# A helical minibinder against a tail fiber assembly protein

The starting design is an 85-residue helical minibinder that sits against a loop and the neighboring strands of a tail fiber assembly protein from Enterobacteriaceae.

Target sequence: MNNAAAVLDQNGIAITAGDITVYNYDAENREYLSATVEYLAYGVGIPAHSCIDAPPEKRPGFAVCRDTDQNIWKYVPDHRGETVYSTENGNAVQITQPGDYPPDTTVKQPATIYDVWDGETWVTDAGRQHAAELEAAGAHPESIPRPSSQPRINSPRKSGNLFAG

Starting binder sequence: MLEELRELLQSEEWERKIEELAERLGEDPKDVRRYIQAYILYKLGFVSEEVVEKVGRRVAPEHREAIRRLAEEMLREFRERLRRQ

Predicted structure:
């Protein structure tokens, strides 16, 4: 059953009741989801998280998202499926949302668990690497002062960061 | 009558009540407002129950009764305003 088309004023409020196609986007990441036909009564606007202008065609490497400030569709970089690394701890981070790379991450993989991010690249903390090599060779007999027959083991961190690689 | 309803629906009092309810329910005020307006129009005989059901799909089913209760309050105020004319 077809209703008459809705007509909107310049503020997006229906001045003729009826049906209208809207283009819905996600409430959180604002990515385009679907087109639906919605009924508008006189004096109402379109649903939340929707607009009346159609999205552009999909492009490889991009998601189509509704820009908050300009209220238009924009192509947003889509890095989902890529792996990046936290500059704070070197851990891999999975990208699950469209948009620029997450803050405090890099595409550069640390070479060792002792690498520290310097703002541009990973630099191996040779002191920590050397200390770990000495512990592996058994050069730190006092690492745990307890008598327990439990092998267990280790020393304080100066930077306070944990590194993985 | 529709002009008077539109004016009431745009009043600060009704906007505040809609926003407060939407926040309490975790719903968007636009979707709450659309449902209230469709419900009032249905009760006044301007739209069918099917229209109310379609508009209501934008809000969670468990929230619809609370929204309808606010709509009934607004409908009572609208009818009172018509009497005072």
């Amino acid at each position: 059953m077809n209703n008459a088309a809705a007509v909107l004023d310049q503020n997006g409020i229906a001045i003729t009741a009826g049906d209208i196609t809207v283009y819905n986007y996600d409430a959180e990441n604002r990515e385009y989801l679907s087109a639906t036909v919605e009924y508008l009564a006189y004096g109402v606007g379109i649903p939340a998280h929707s607009c009346i202008d159609a999205p552009p065609e999909k492009r490889p490497g991009f998601a189509v998202c509704r820009d908050t400030d300009q209220n238009i569709w924009k192509y947003v970089p889509d890095h989902r499926g890529e792996t990046v690394y936290s500059t704070e701890n070197g851990n891999a981070v999975q990208i699950t949302q469209p948009g620029d790379y997450p803050p405090d991450t890099t595409v550069k993989q640390p070479a060792t668990i002792y690498d520290v991010w310097d703002g541009e690249t990973w630099v191996t903390d040779a002191g920590r690497q050397h200390a770990a090599e000495l512990e592996a060779a058994g050069a730190h007999p006092e690492s745990i002062p307890r008598p327990s027959s439990q092998p267990r083991i280790n020393s304080p961190r100066k930077s306070g960061n944990l590194f993985a690689g | 009558m529709l002009e008077e309803l539109r004016e009431l629906l745009q009043s600060e009092e009704w906007e505040r009540k809609i926003e407060e309810l939407a926040e309490r329910l975790g719903e968007d005020p636009k979707d709450v407002r659309r449902y209230i307006q469709a419900y009032i129009l249905y009760k006044l005989g301007f739209v069918s129950e099917e229209v109310v059901e379609k508009v209501g799909r934008r809000v969670a089913p468990e929230h619809r009764e609370a929204i309808r209760r606010l709509a009934e309050e607004m409908l009572r105020e609208f009818r009172e305003r018509l009497r005072r004319q």

Every structure here, and every gain, loss or tie, is a computational estimate rather than a measurement.

The binder's helix 3 and the loop before it run along the target's Y39, P47 and A48. Helix 4 reaches the strands, while helix 1 rests on target Y42. Each round makes substitutions in the reference, the best binder so far.

## The strands and their edge

Round 1 combines L41->S and R58->D. Binder L41 grazes target A41, while R58 hydrogen-bonds to target N24 and T36, forms a salt bridge with E38 and lies against P47. The variant is predicted to underperform the reference, and no reliable pose emerges. An aspartate facing target E38 could turn attraction into repulsion, though the serine may contribute.

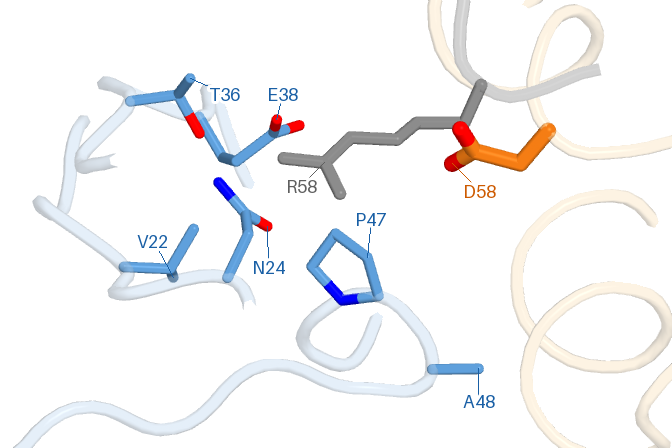
R58->D near target V22, N24, T36, E38, P47 and A48, with the old side chain gray, the new one orange and the target's residues blue. Here and below, any dashes link polar atoms that lie close in one sampled model; the text goes by what most predictions agree on, which may be fewer bonds.

Round 2 tries R58->L at the same polar site, with Q37->R replacing a glutamine that brushes target V44. The predicted effect on binding is unfavorable, and the binder's placement is uncertain. Leucine avoids repulsion but can make none of the arginine's polar bonds.

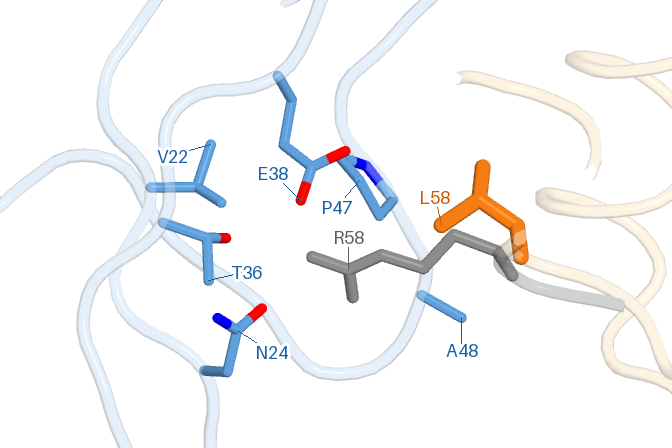
R58->L laid onto the earlier pose, beside target N24, T36, E38 and P47.

Round 3 makes K30->L and V47->W, where the old residues rest on target A48 and Y39, respectively. Binding is expected to fall far below the reference, with no dependable pose. Tryptophan may be too bulky beside target Y39, or the lysine may be missed.

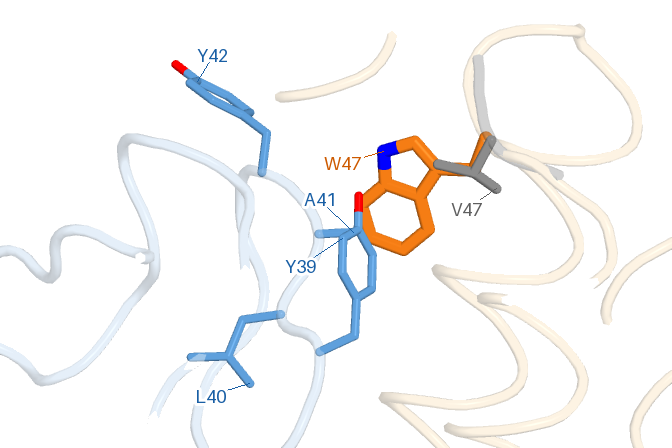
V47->W laid onto the earlier pose, beside target Y39, L40, A41 and Y42.

## Outside the contact surface

Round 4 introduces E15->R in helix 2 and E62->G in helix 5, where neither glutamate keeps a steady contact with the target. These substitutions are expected to leave affinity about intact. The new residues also stay clear, which probably explains the tie, although binder R6 picks up a contact with target G43. The starting design remains the reference.

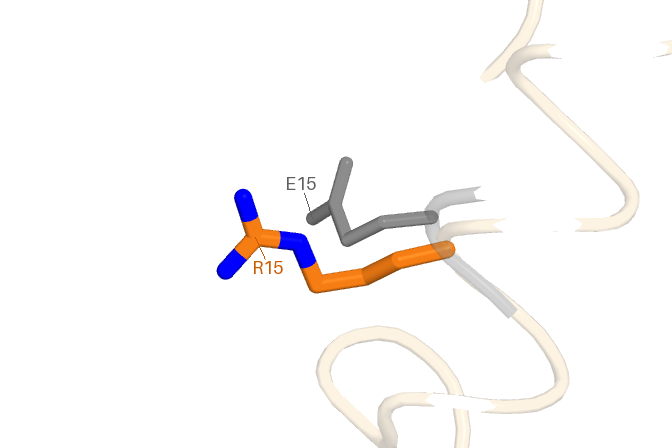
E15->R, with no target residue close enough to be drawn.

## Along the target's P47 and A48

Round 5 pairs R6->V with R34->H. Binder R6 lies on target Y42, and R34 hydrogen-bonds to the backbone of target Y39 while leaning on P47. The variant is predicted to underperform the reference badly and has no convincing pose. Both replacements are shorter and may fail to reach their partners.

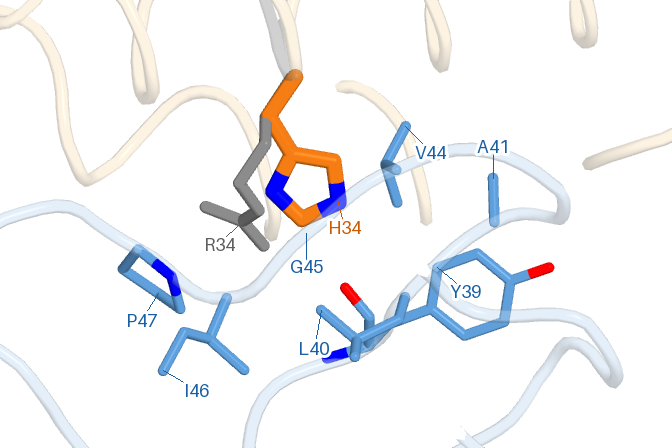
R34->H laid onto the earlier pose, near target Y39, V44, G45 and P47.

Round 6 makes K30->R beside target A48, and R58->F at the site that bonds to target N24, T36 and E38. The computed effect is strongly unfavorable, leaving the pose unresolved. Position 30 keeps its charge, so I suspect the phenylalanine, which offers that polar patch no comparable bonds.

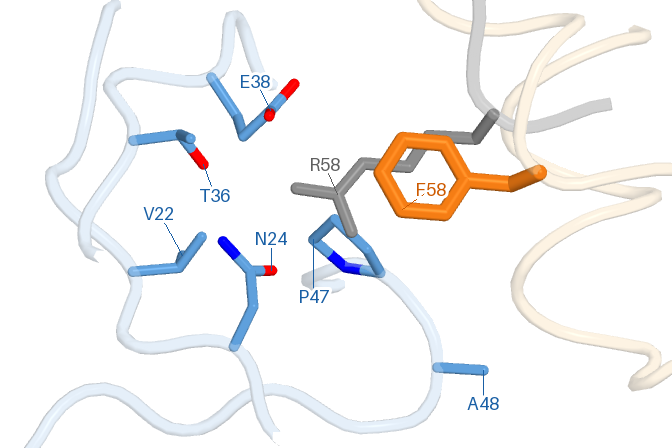
R58->F near target N24, T36, E38 and P47.

Round 7 combines K30->Y and D31->N. Both old residues touch target A48, and D31 also hydrogen-bonds to its backbone. Binding is expected to drop steeply, and no trustworthy pose is found. Asparagine is a weaker hydrogen-bond acceptor than aspartate, and the tyrosine ring may crowd the loop.

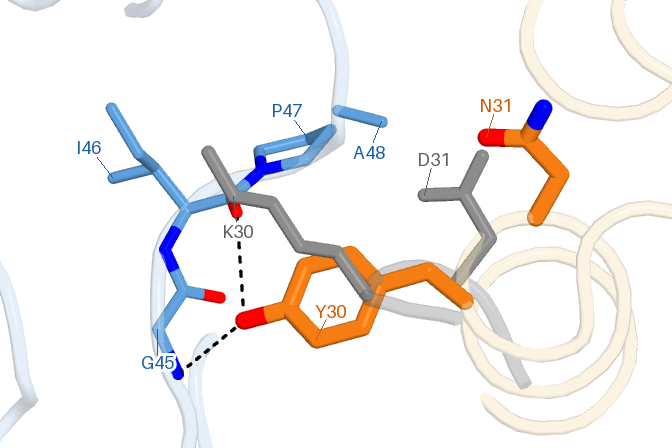
K30->Y and D31->N beside target G45, I46, P47 and A48.

Round 8 takes D31->N with R34->I, changing the residues that bond to the target backbone at A48 and Y39. The pair is expected to lower affinity greatly, and the model cannot place the binder with confidence. Isoleucine has no side-chain donor, so one bond is probably lost while the other weakens.

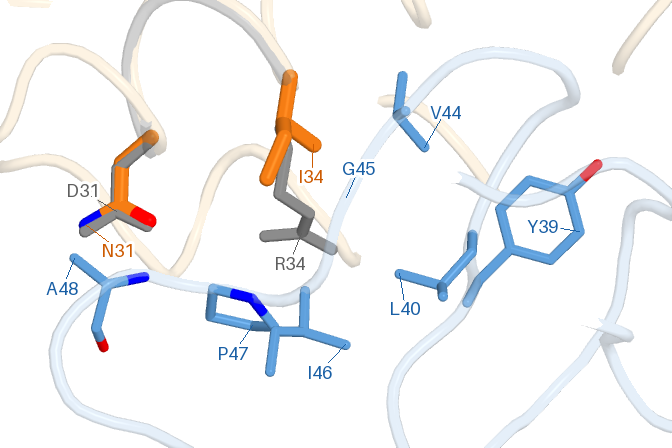
R34->I and D31->N laid onto the earlier pose, near target Y39, P47 and A48.

Round 9 puts D31->W and R34->M at those same backbone-binding positions. The variant is predicted to trail the reference by a wide margin, again without a settled pose. Hydrophobic bulk seems a poor exchange for charged groups that satisfy exposed backbone.

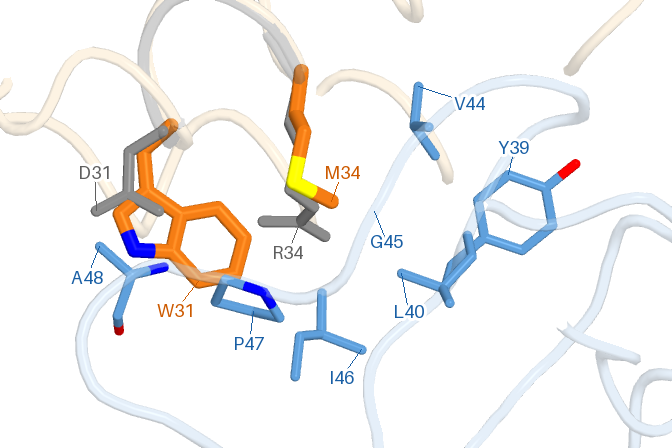
R34->M and D31->W laid onto the earlier pose, near target Y39, P47 and A48.

Round 10 uses R34->S and Q37->R, replacing the arginine on target Y39 and P47 and the glutamine skimming V44. The predicted effect is very unfavorable, with no credible pose. Serine is probably too short, and an arginine one turn along the helix apparently cannot stand in.

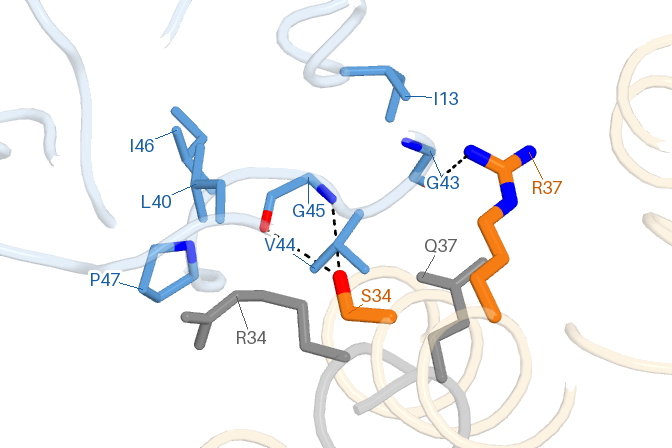
R34->S and Q37->R near target L40, G43, V44, G45 and P47.

## Around the target's Y39 and Y42

Round 11 makes L41->Q and V51->I. The leucine only just meets target A41, and the valine sits against target Y39. Binding is expected to rise far above the reference, and this variant takes its place. Binder Q41 now hydrogen-bonds to the backbone of target Y42, I51 keeps the Y39 contact, and R6 extends to target G43. A new backbone bond and a slightly fuller fit against the tyrosine could both help.

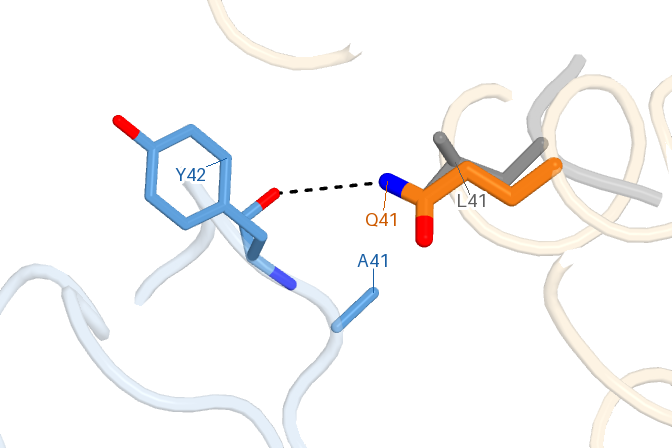
L41->Q beside target A41 and Y42.

Round 12 tries L2->F and Q41->N, where L2 rests on target Y42 and Q41 bonds to its backbone. The pair is expected to lower affinity sharply. Binder F2 has no steady contact, N41 merely grazes target A41, and R6 loses target G43. One methylene shorter, asparagine probably cannot reach the backbone, though the lost leucine contact may matter too.

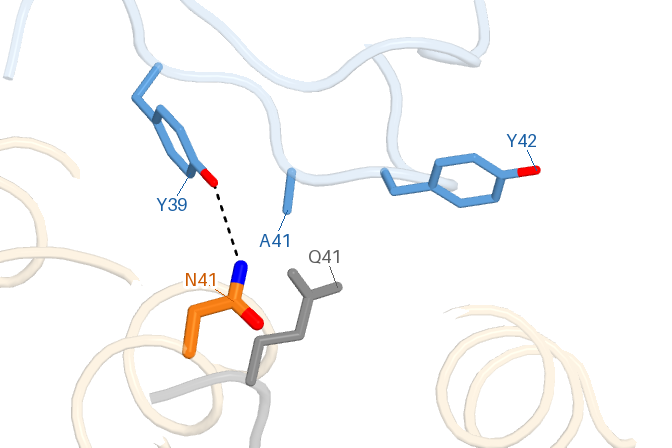
Q41->N near target Y39, A41 and Y42.

Round 13 introduces L9->F and H63->N at positions with no lasting target contact. The variant is predicted to underperform the reference. Neither new residue engages the target, yet binder R6 loses target G43 and R34 loses its bond to target Y39. A shift in the binder's own packing is possible, but the contacts don't reveal the cause.

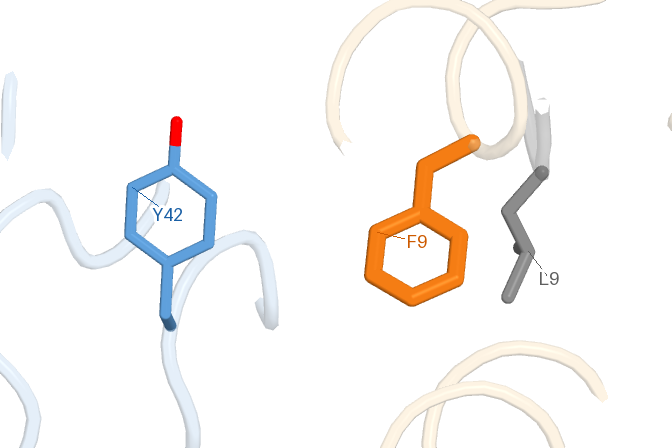
L9->F with target Y42.

## Across the loop and strands

Round 14 makes K30->A and D31->E, both at residues touching target A48. The computed effect is heavily unfavorable, and the pose becomes uncertain. Glutamate keeps the charge but may overshoot the backbone that aspartate binds, while alanine offers less surface than lysine.

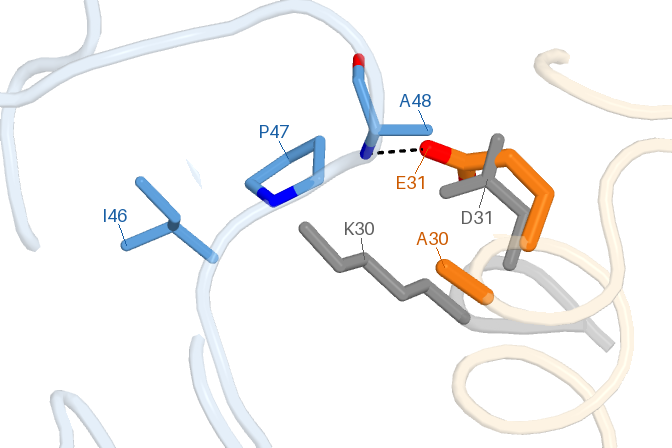
D31->E and K30->A beside target I46, P47 and A48.

Round 15 pairs Q41->M with R58->A, replacing the partners of the target's Y42 backbone and of its N24, T36 and E38. Binding is expected to fall well below the reference, with no reliable pose. Neither new side chain can recreate those polar bonds, which likely leaves both patches unanchored.

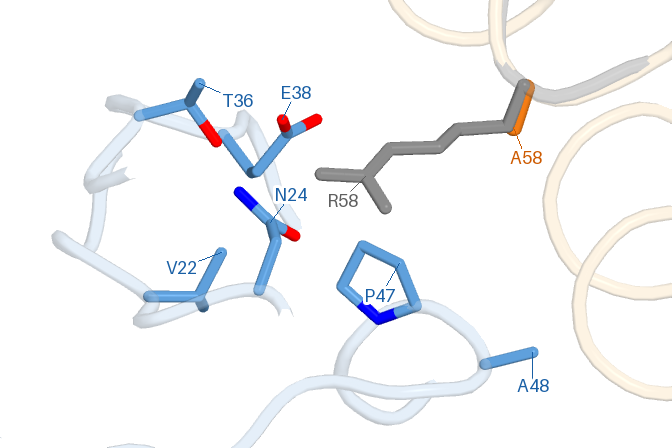
R58->A laid onto the earlier pose, near target N24, T36, E38 and P47.

Round 16 combines D28->G, at a loop residue touching target A48, with I51->V, which restores the original valine against target Y39. These are expected to lower affinity substantially. Binder G28 loses its contact, while V51 still meets Y39. Binder R34 gains target I46 but loses its Y39 bond, Q37 bonds to the target's G43 backbone, and R6 leaves target Y42 and G43. A looser loop or the smaller valine may let the binder slip.

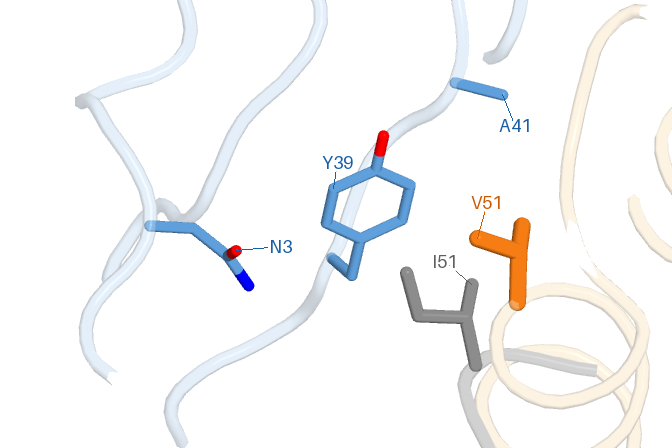
I51->V near target N3, Y39 and A41.

Round 17 makes E3->Q and R34->P. In the reference, E3 hydrogen-bonds to target Y42. Binder R34 forms a salt bridge with target E38, bonds to the Y39 and G45 backbone, and lies against V44 and P47. The variant is predicted to underperform the reference. The binder adopts a different pose, with P34 on target D118 and Q3 making no steady contact. Proline cannot supply the arginine's bonds and may distort helix 3.

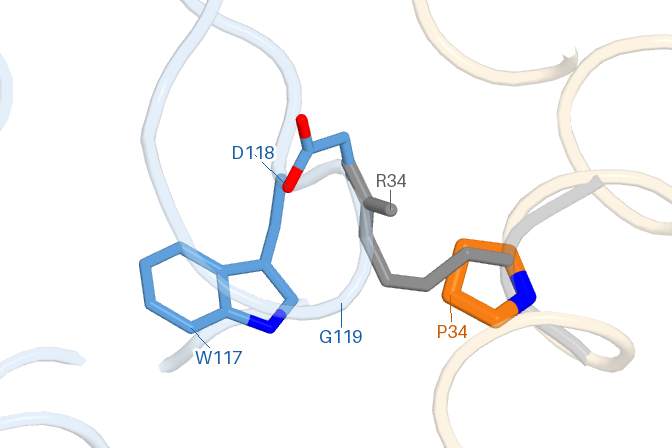
R34->P near target W117, D118 and G119, with the old binder laid onto the new pose.

Round 18 tries Q37->M and R68->E. Binder Q37 now rests on target V44, while R68 has no steady partner on the target. The predicted effect is favorable, and both substitutions are kept. M37 retains the V44 contact, and E68 stays out of the interface. Methionine plausibly suits a valine neighbor better than a polar amide does, but an indirect contribution from E68 cannot be excluded.

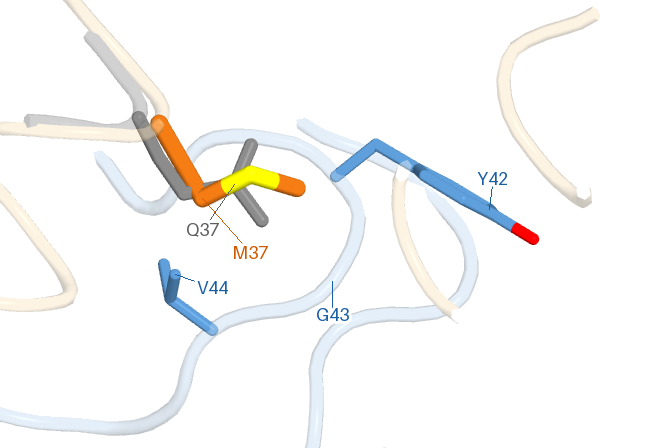
Q37->M beside target Y42, G43 and V44.

## The whole interface

The best design overall carries Q37->M, L41->Q, V51->I and R68->E. It is predicted to bind far better than the start, with a confidently modelled interface.

Final binder sequence: MLEELRELLQSEEWERKIEELAERLGEDPKDVRRYIMAYIQYKLGFVSEEIVEKVGRRVAPEHREAIERLAEEMLREFRERLRRQ

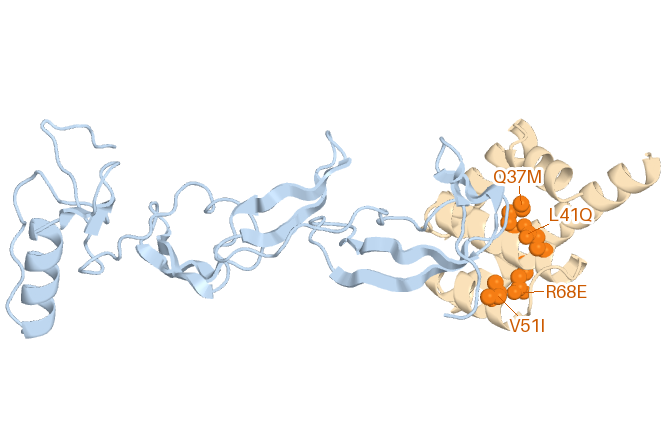
The final complex, with the target pale blue, the binder pale orange and side chains that differ from the start as orange spheres.

Substitutions always came in pairs, so preferences at single positions are inferences. The predictions favor long, well-placed polar side chains as anchors. Binder R58 serves the target's N24, T36 and E38, and R34 serves E38 and the backbone at Y39 and G45. Aspartate at binder position 31 fits the target's A48 backbone, and glutamine at 41 reaches that of Y42.

Around these anchors, the predictions favor moderate nonpolar side chains: binder M37 on target V44 and I51 on target Y39. They also favor keeping binder L2 and R6 on target Y42, and D28 and K30 by target A48. They weigh against replacing either anchoring arginine, altering the length or charge of D31, shortening Q41, or adding aromatic bulk at the binder's contact positions.